Engineer: This site mixes acidic side chains, small hydroxyls and exposed backbone with a few greasy patches. A binder has to replace the water around those polar groups with partners of its own. The target is a DUF2867 domain-containing protein from Alteromonadales, and the binder is a nanobody.

Target: MNGIPTKSSVYQYVHDASFADGFSSLTGYENQSALDMYLSLIQETPVWINMLMSLRNKVVSKFGLKDLGHLAEIEPSKLSSDYKIGDRVGIFILSANEHNEIILEDSDKHLNVKISFYIEPNGKTATVYLNTVVHVKNTLGKVYMFFVGPVHKIIVPSILKKLPRP

Starting nanobody: QVQLQESGGGLVQPGGSLRLSCAASGSTFEYYRIGWYRQVPGKERELVATIGSGGNTKFADSARGRFTISRGNAKNTVYLQMNNLKPEDTAVYYCWSRSIRPVSSQTWGQGTQVTVSS

Computed backbone of the complex, before any changes:
Amino acid sequence: MNGIPTKSSVYQYVHDASFADGFSSLTGYENQSALDMYLSLIQETPVWINMLMSLRNKVVSKFGLKDLGHLAEIEPSKLSSDYKIGDRVGIFILSANEHNEIILEDSDKHLNVKISFYIEPNGKTATVYLNTVVHVKNTLGKVYMFFVGPVHKIIVPSILKKLPRP
Amino acid sequence: QVQLQESGGGLVQPGGSLRLSCAASGSTFEYYRIGWYRQVPGKERELVATIGSGGNTKFADSARGRFTISRGNAKNTVYLQMNNLKPEDTAVYYCWSRSIRPVSSQTWGQGTQVTVSS
């Protein structure tokens, strides 16, 4: 299937999505919040992914699309407790902030993207899911997702590999 | 708990260099992003540079090209090499860290004064 757990709050948006997938990793867990884990994890993004994002941003800016590079930066020292619903987290807006799940959203005239970072605890370990649900709004959005979808399937597991082993 | 101890601050002339060190203890260094912020009295603490467990670096625009950040061989010490120092680099420099586990909180050192003056 798409790998998105039914218990995730983004599961309700999967049925009419243009693109949906979820990837998971097993990690050691000590009851951290989903936002805490996300903020720490995203800052460990491998250098090659950052280079791909820079290239992507350069290409899309030549076609009149927005450069997302600046929107991907977060203040490393901002605590999870200092975020509220509606705050920017990198390029996304925080739309839900529960202990075991956050929802991040970005929407423009071409696409709506929902990212879920969902924690499924099991004692001293947890399965962590990074779920992506995209609704395209026009043909340009469809073309974009056709090319980006395969790259996404490489990027997300590579980010999740940075989680500590159990 | 991670504990951070800074060293290497001092007085230096414009154009000079300093090397700051931050020693981390109490947790595995491998799972931490660690770096430096600085603060001028009356202003907010600002990012200078950070380095992740895999070597990923992030620099403020004011530091790019003049400063470098590295981890020591044992991975428990992080160094900030500051070259071509300017009077506006005068500040208290704080070591900072953040980890994924066992605690999702961040830790600050006590700070070390860097003064760039003729």
């Amino acid at each position: 299937m798409n790998g998105i757990p039914t218990k995730s709050s983004v599961y309700q948006y999967v049925h009419d999505a243009s693109f949906a997938d979820g990837f998971s990793s097993l990690t050691g867990y000590e009851n951290q919040s989903a936002l805490d884990m996300y903020l720490s994890l995203i800052q460990e993004t491998p250098v090659w992914i950052n280079m791909l994002m820079s290239l992507r941003n350069k290409v899309v800016s030549k076609f009149g699309l927005k450069d997302l590079g600046h929107l991907a930066e977060i203040e490393p020292s901002k605590l999870s407790s200092d975020y509220k619903i509606g705050d920017r987290v990198g390029i996304f807006i925080l739309s839900a902030n529960e202990h075991n799940e956050i929802i991040l959203e970005d929407s423009d005239k071409h696409l709506n993207v929902k990212i879920s970072f969902y924690i499924e605890p099991n004692g001293k370990t947890a399965t962590v899911y990074l779920n992506t649900v995209v609704h395209v709004k026009n043909t340009l959005g469809k073309v974009y997702m056709f090319f980006v979808g395969p790259v996404h399937k490489i990027i997300v597991p590579s980010i999740l590999k940075k989680l500590p082993r159990p | 708990q991670v504990q951070l101890q800074e060293s290497g601050g001092g007085l230096v002339q414009p154009g000079g260099s300093l090397r700051l060190s931050c020693a981390a203890s109490g947790s595995t260094f491998e799972y931490y992003r660690i770096g430096w912020y600085r603060q001028v009295p009356g202003k907010e603490r600002e990012l200078v540079a950070t380095i992740g467990s895999g070597g990923n670096t992030k620099f403020a625009d004011s530091a790019r090209g003049r400063f470098t950040i590295s981890r020591g061989n044992a991975k428990n010490t992080v160094y900030l090499q500051m070259n071509n120092l300017k009077p506006e680099d005068t500040a208290v420099y704080y070591c900072w860290s953040r980890s994924i586990r066992p605690v999702s909180s961040q830790t600050w050192g006590q700070g070390t004064q860097v003064t760039v003056s003729s």

Analyst: Every structure and binding change here comes from computation, with nothing measured at the bench. Numbering runs sequentially along each chain, without an antibody scheme. Swapped residues are always the binder's, and the partners they touch are the target's. Each round is compared with the incumbent, the best design so far.

Engineer: The first round is G52S with Q106G. Gly52 in CDR2 grazes Glu44, while Gln106 in CDR3 bonds to the Ser77 backbone and rests against Ser77 and Leu79. Would this bind better or worse?

Analyst: Much worse, by prediction. No reliable pose emerges. Glycine cannot supply the glutamine's side-chain contacts, which may matter, but either swap could be responsible.

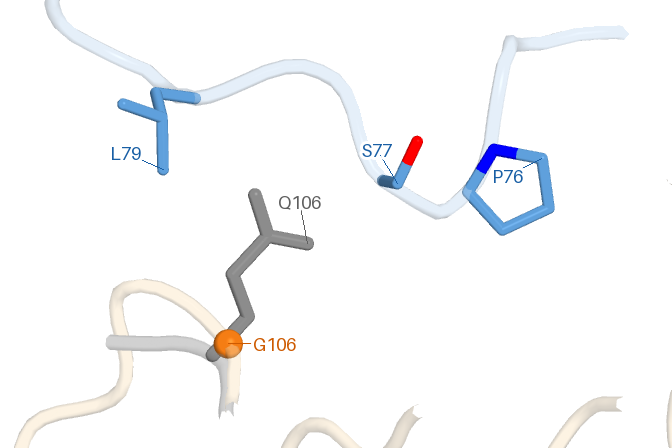
Q106G near target Pro76, Ser77 and Leu79, with the old side chain gray, the new one orange and target residues blue. Each close-up shows one of several predicted models, with close polar atoms joined by dashes; the text counts only contacts that most of the models share.

Engineer: Rate R98E with S99G, both in CDR3. Arg98 forms a salt bridge with Asp36 and a hydrogen bond with Ser40, which Ser99 only brushes.

Analyst: Most likely very harmful, with no dependable docking predicted. Reversing the charge plausibly turns attraction to Asp36 into repulsion, and glycine may loosen the loop.

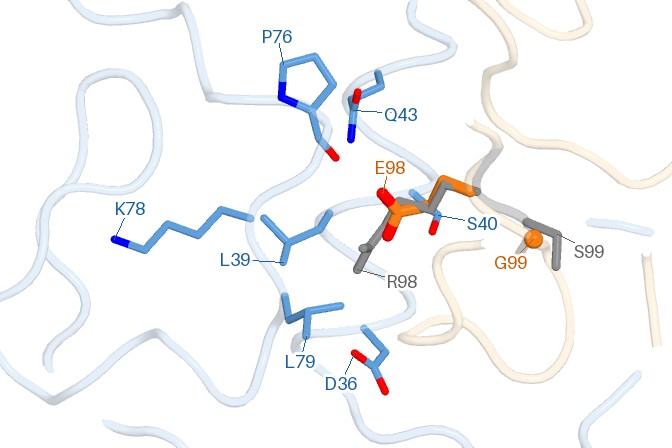
R98E and S99G laid onto the earlier pose, near target Asp36, Leu39 and Ser40.

Engineer: Would you keep R33F with G52H? Arg33 in CDR1 lies against Gln43, bonds to its backbone and pairs with Glu44. Gly52 is just within reach of Glu44.

Analyst: Drop it; predicted binding suffers badly, and the binder's placement is uncertain. Phenylalanine offers neither the charge nor the hydrogen bond, though histidine may share the blame.

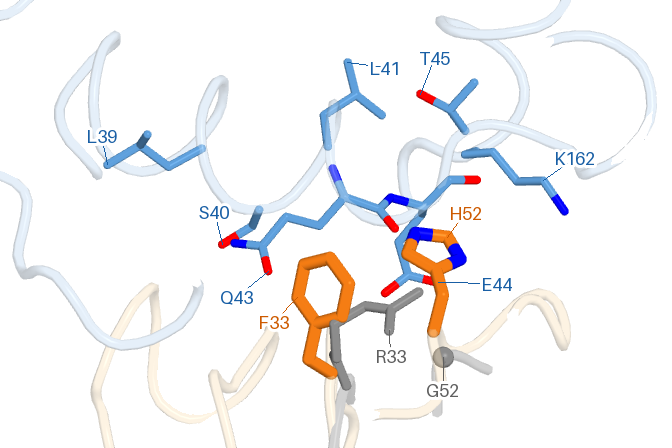
R33F and G52H laid onto the earlier pose, near target Gln43, Glu44 and Thr45.

Engineer: Tyr31 in CDR1 leans on Pro164, and Asn56 in CDR2 bonds to the Thr45 backbone. Is binding preserved, improved or reduced by Y31I with N56K?

Analyst: Sharply reduced in the prediction, again without a trustworthy pose. Losing a ring against proline and a short polar contact could both cost something, but the cause stays unresolved.

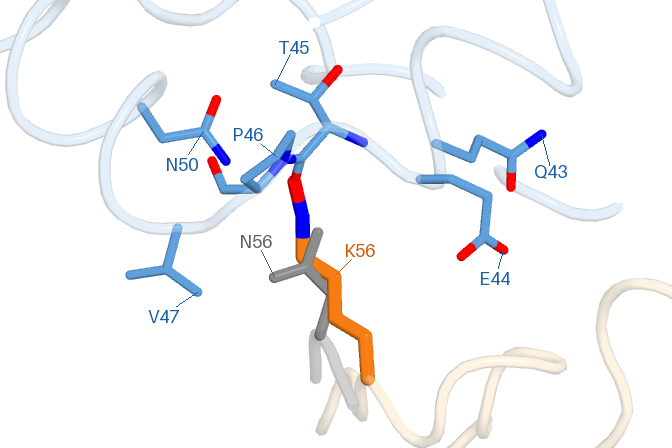
N56K near target Thr45, Pro46 and Val47.

Engineer: Is R33G with R98G worth ordering? These arginines pair with Glu44 and Asp36 respectively.

Analyst: No, binding is expected to fall steeply, and no convincing complex forms. Both salt bridges become impossible, presumably leaving those acids poorly compensated.

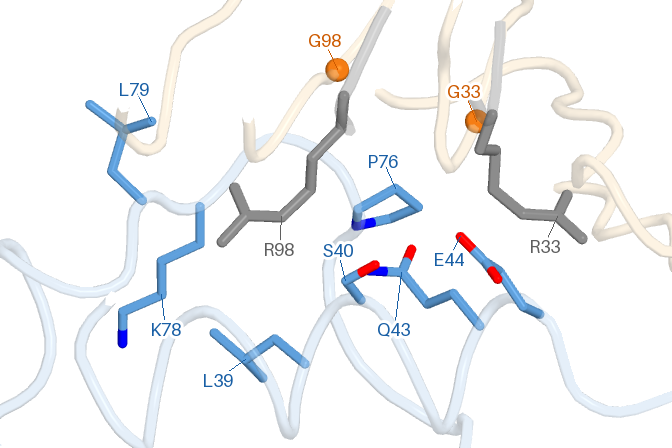
R33G and R98G near target Ser40, Gln43 and Glu44.

Engineer: How do you rate G54R with I100V? Gly54 in CDR2 skims Glu44. Ile100 in CDR3 touches Ser40 and Pro164, and its backbone bonds to Gln32.

Analyst: Probably harmful to predicted binding. Val100 retains only Pro164, and Arg54 lands near Lys162, where like charges may repel. The binder's Tyr32 gains contacts, but its Tyr31 leaves Pro164.

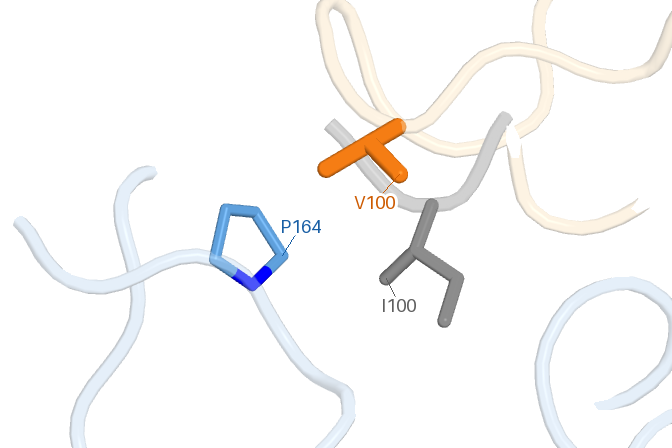
I100V beside target Pro164, with the old binder laid onto the new pose.

Engineer: Keep or drop N56F with I100W? Asn56 has that Thr45 backbone bond, and Ile100 contacts Gln32, Ser40 and Pro164.

Analyst: Drop it; modelled binding declines. Trp100 covers Ser40, Leu163 and Pro164 without the Gln32 bond, and Phe56 makes only glancing contact. The binder's Arg98 trades Ser40 for backbone bonds elsewhere. Extra bulk apparently fails to repay the lost polar contacts.

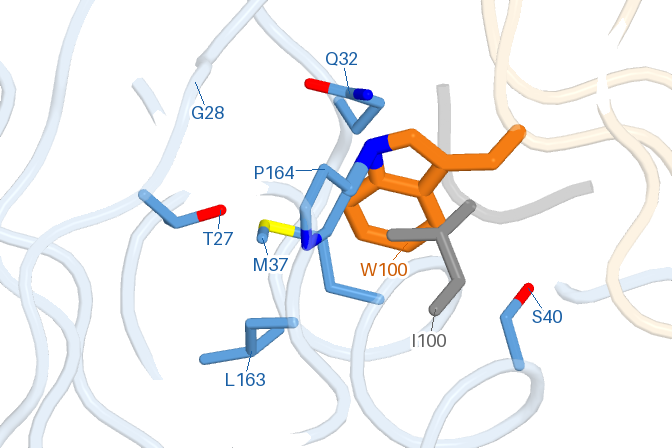
I100W near target Gln32, Ser40, Leu163 and Pro164.

Engineer: What happens to binding with G52N and S104N? Gly52 hardly meets Glu44, and Ser104 in CDR3 sits against Asp36.

Analyst: It improves in the prediction, making this the incumbent. Asn52 bonds to the Gln43 and Thr45 backbones and lies against Glu44, while Asn104 has no steady partner. The binder's Ser53 gains a bond to Glu44 as its Arg33 loses that salt bridge. An amide satisfying exposed backbone is a plausible explanation, though neither swap is tested alone.

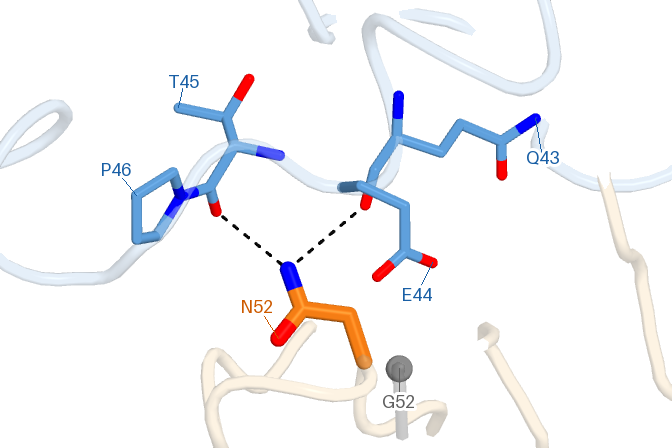
G52N near target Gln43, Glu44 and Thr45.

Engineer: On that design, is R98Q with I100L better or worse? Arg98 pairs with Asp36, bonds to Ser40 and touches Leu39. Ile100 contacts Gln32, Met37, Ser40 and Pro164.

Analyst: Far worse, with no credible pose predicted. Glutamine can donate hydrogen bonds but lacks arginine's charge and reach. Leucine's different branching could also disturb the fit.

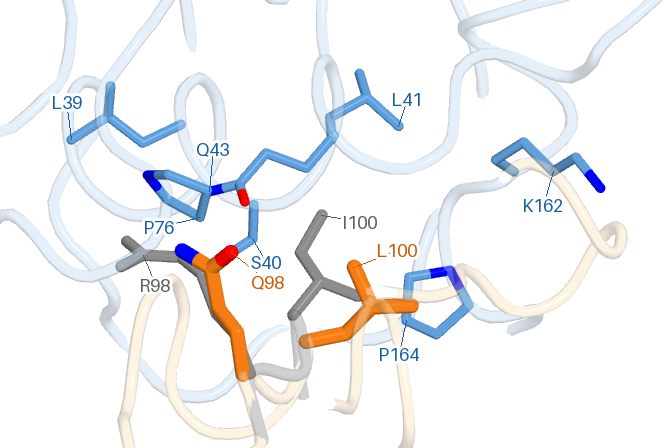
R98Q and I100L laid onto the earlier pose, near target Leu39, Ser40 and Pro164.

Engineer: Rate Y31N with S105T. Tyr31 now only brushes Glu44, and Ser105 in CDR3 bonds to Asp36.

Analyst: Likely harmful, as computed. Thr105 loses that bond, perhaps because its methyl group hinders the hydroxyl's approach. Asn31 stays peripheral, and the binder's Tyr32 comes off Glu44.

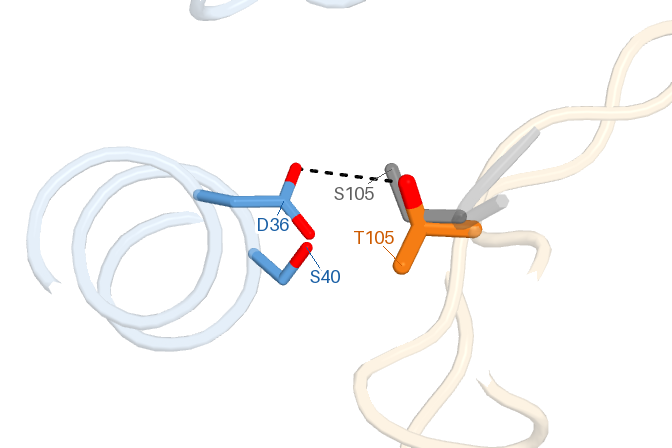
S105T near target Asp36 and Ser40.

Engineer: Would you keep S105E with Q106G? Ser105 bonds to Asp36, and Gln106 holds Ser77 and Leu79.

Analyst: No; predicted binding drops heavily. Glu105 bonds to Ser80 but brings negative charge close to Asp36. Gly106 has no lasting contact, and the binder's Lys58 releases Ile74 and Pro76. Repulsion and a weaker hold on that target loop may both contribute.

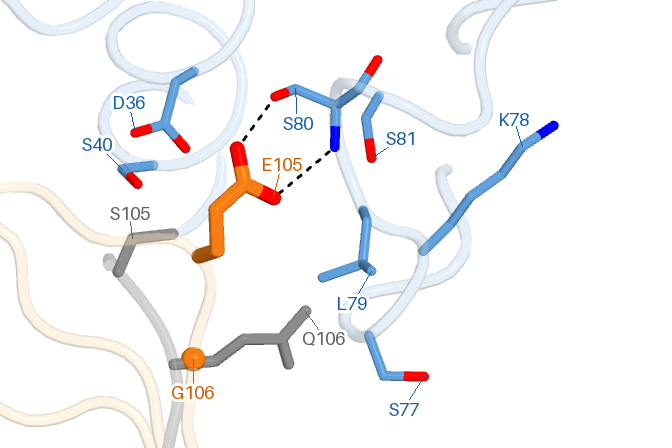
S105E and Q106G near target Asp36, Ser77, Leu79 and Ser80.

Engineer: Does binding survive Y32S with I100H? Tyr32 in CDR1 rests on Glu44, and Ile100 lies against Met37, Ser40 and Pro164 while bonding to Gln32.

Analyst: It is greatly reduced in the model. Ser32 still touches Glu44, and His100 bonds to Glu44 and the Lys162 backbone. However, the binder's Arg98 and Ser105 both let go of Asp36, so the new bonds seem to come at the expense of better ones.

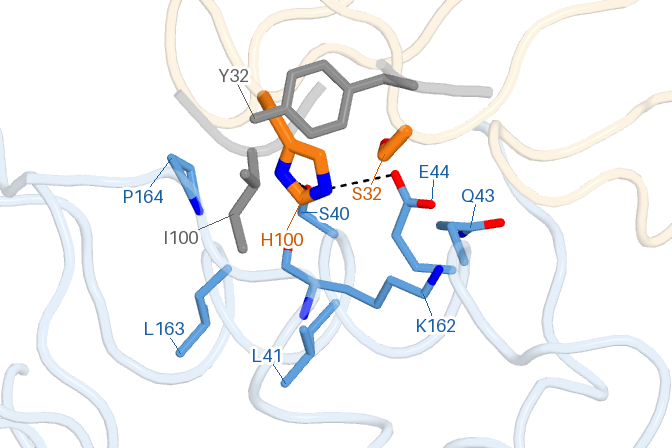
I100H and Y32S near target Ser40, Glu44, Lys162 and Pro164.

Engineer: Should I order Y32V with R98Y? Tyr32 contacts Glu44, and Arg98 engages Asp36, Leu39 and Ser40.

Analyst: No, it is predicted to bind much worse. Val32 touches Ser40, Gln43 and Glu44, but Tyr98 merely rests on Ser40, and the binder's Ser105 loses Asp36. The missing positive charge is a likely factor.

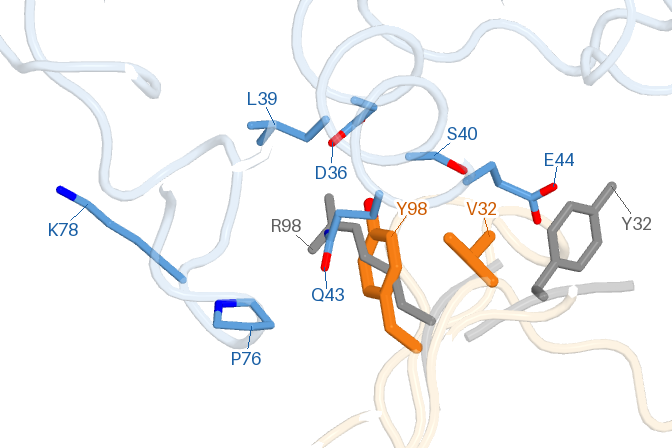
R98Y and Y32V near target Asp36, Ser40, Gln43 and Glu44.

Engineer: Rate R101Y with P102S, in CDR3. Arg101 touches Pro164 and bonds to the Arg165 backbone, while Pro102 grazes Glu30.

Analyst: Most likely beneficial by prediction, so this becomes the incumbent. The pose shifts: Tyr101 rests on Pro164, its backbone bonds to Gln32 and Ser40, and Ser102 bonds to Asp36. The binder's Arg33 regains its Glu44 salt bridge, and its Asn52 switches from the Gln43 backbone to Glu44. Removing proline may let the loop settle differently, but the credit belongs to the pair.

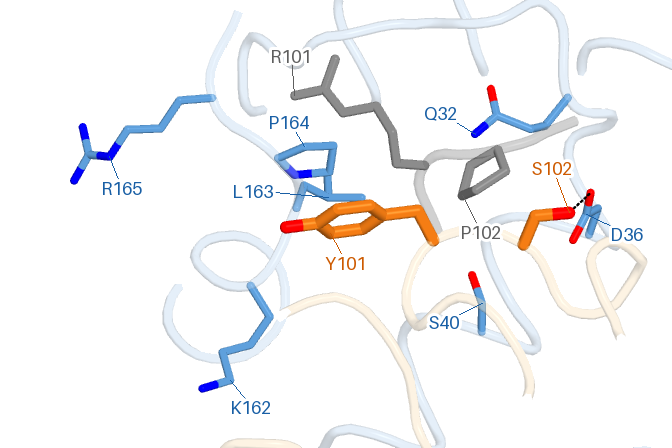
R101Y and P102S near target Gln32, Asp36, Ser40 and Pro164.

Engineer: From there, keep or drop Y101L with Q106G? Tyr101 contacts Gln32, Ser40 and Pro164, and Gln106 still holds Ser77 and Leu79.

Analyst: Drop it; the computed loss is large. Leu101 keeps Gln32 and Pro164 but loses Ser40, and Gly106 finds no steady partner. The pose moves, breaking the Glu44 bonds of the binder's Arg33 and Asn52. Every variant with Q106G fares badly, suggesting the glutamine matters, although it never changes alone.

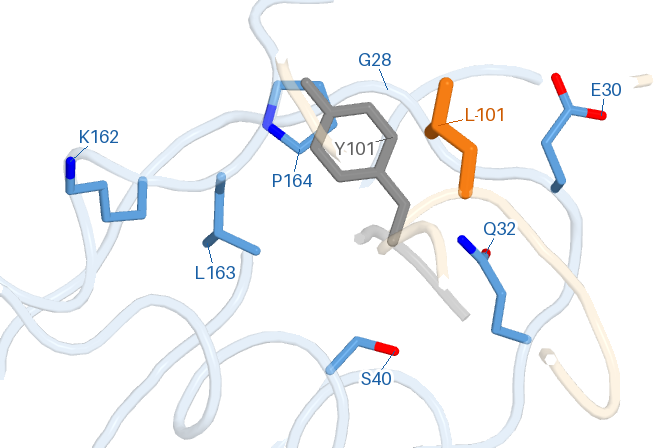
Y101L near target Gln32, Ser40 and Pro164.

Engineer: Is binding preserved with Y101F and V103L? Tyr101 has those same partners. Val103 in CDR3 nestles among Asp36, Leu39, Ser40 and Ser80, with a backbone bond to Asp36.

Analyst: It is strongly reduced in the prediction. Phe101 keeps Pro164 but loses both backbone bonds. Leu103 shifts toward Leu79, and the binder's Asn104 loses the bonds it has in the incumbent to Asp36 and Ser80. The longer leucine may displace the loop; these contacts reveal no direct role for tyrosine's hydroxyl.

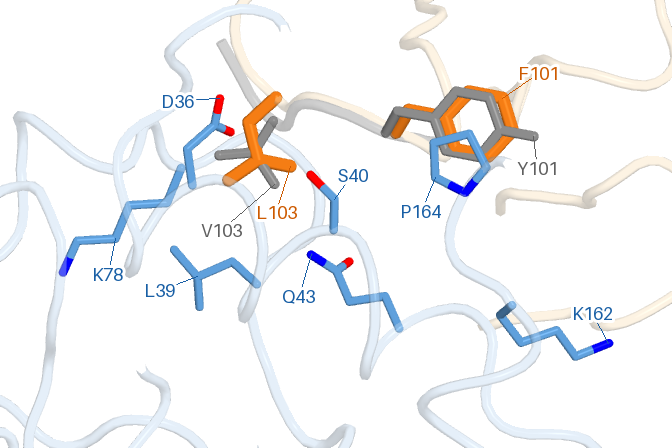
V103L and Y101F near target Asp36, Leu39, Ser40 and Pro164.

Engineer: Better or worse with K58I and V103E? Lys58 in CDR2 bonds to the Ile74 backbone and touches Pro76, and Val103 sits between Asp36, Leu39, Ser40 and Ser80.

Analyst: Worse; predicted binding drops. Ile58 keeps only Pro76. Glu103 bonds to Ser80 but puts like charge beside Asp36, and the binder's Arg98 loses its current partners, Gln43 and Glu44. Repulsion and lost bonds probably outweigh the gain.

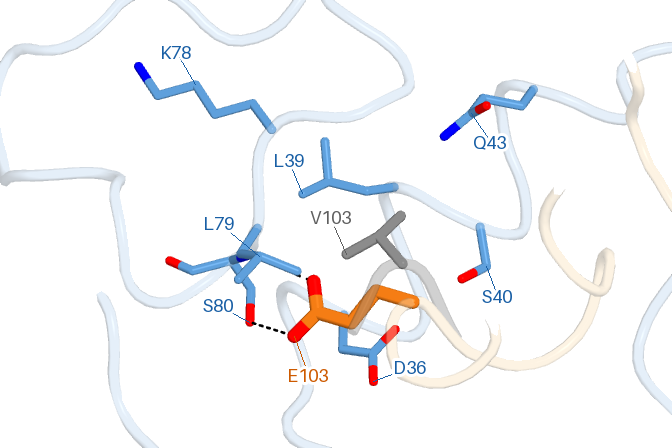
V103E near target Asp36, Leu39, Leu79 and Ser80.

Engineer: Which design comes out best overall?

Analyst: The one carrying G52N, R101Y, P102S and S104N. It is predicted to bind far better than the start, with a confidently modelled interface.

Final nanobody: QVQLQESGGGLVQPGGSLRLSCAASGSTFEYYRIGWYRQVPGKERELVATINSGGNTKFADSARGRFTISRGNAKNTVYLQMNNLKPEDTAVYYCWSRSIYSVNSQTWGQGTQVTVSS

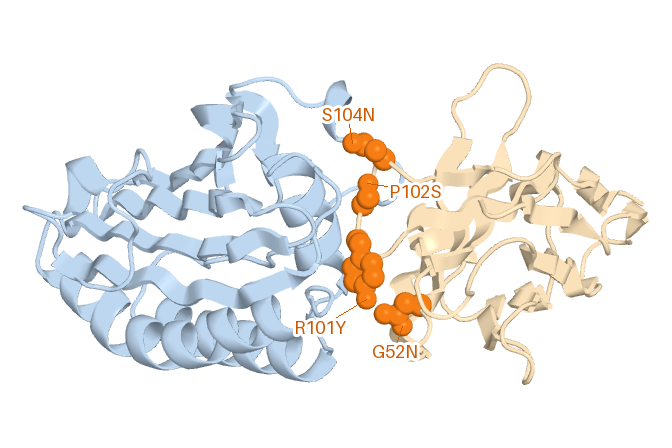
The whole final complex, with the target pale blue, the binder pale orange and side chains that differ from the start as orange spheres.

Engineer: So what does this target want from a binder?

Analyst: The predictions favor positive and polar partners for its helical acids. Target Glu44 takes the binder's Arg33, Arg98 and Asn52, with Ile100 alongside. Target Asp36 takes compact polar side chains, Ser102 and Asn104, plus the Val103 backbone. Small, branched Val103 fits against target Leu39, while Tyr101 covers target Pro164 and uses its backbone to reach Gln32 and Ser40.

The target loop from Ile74 to Leu79 is the other anchor. There the predictions favor hydrogen bonds from the binder's Lys58 and Gln106, supported by Trp96 and the framework's Tyr37, Leu47 and Trp108, four residues no round alters.

They disfavor acids near target Asp36, a positive charge near target Lys162, and replacing the binder's Arg33, Arg98, Ile100 or Gln106. Since every swap comes paired, those preferences are inferences. Added contacts often accompany weaker predicted binding, so judge each swap by what its neighbours lose as well.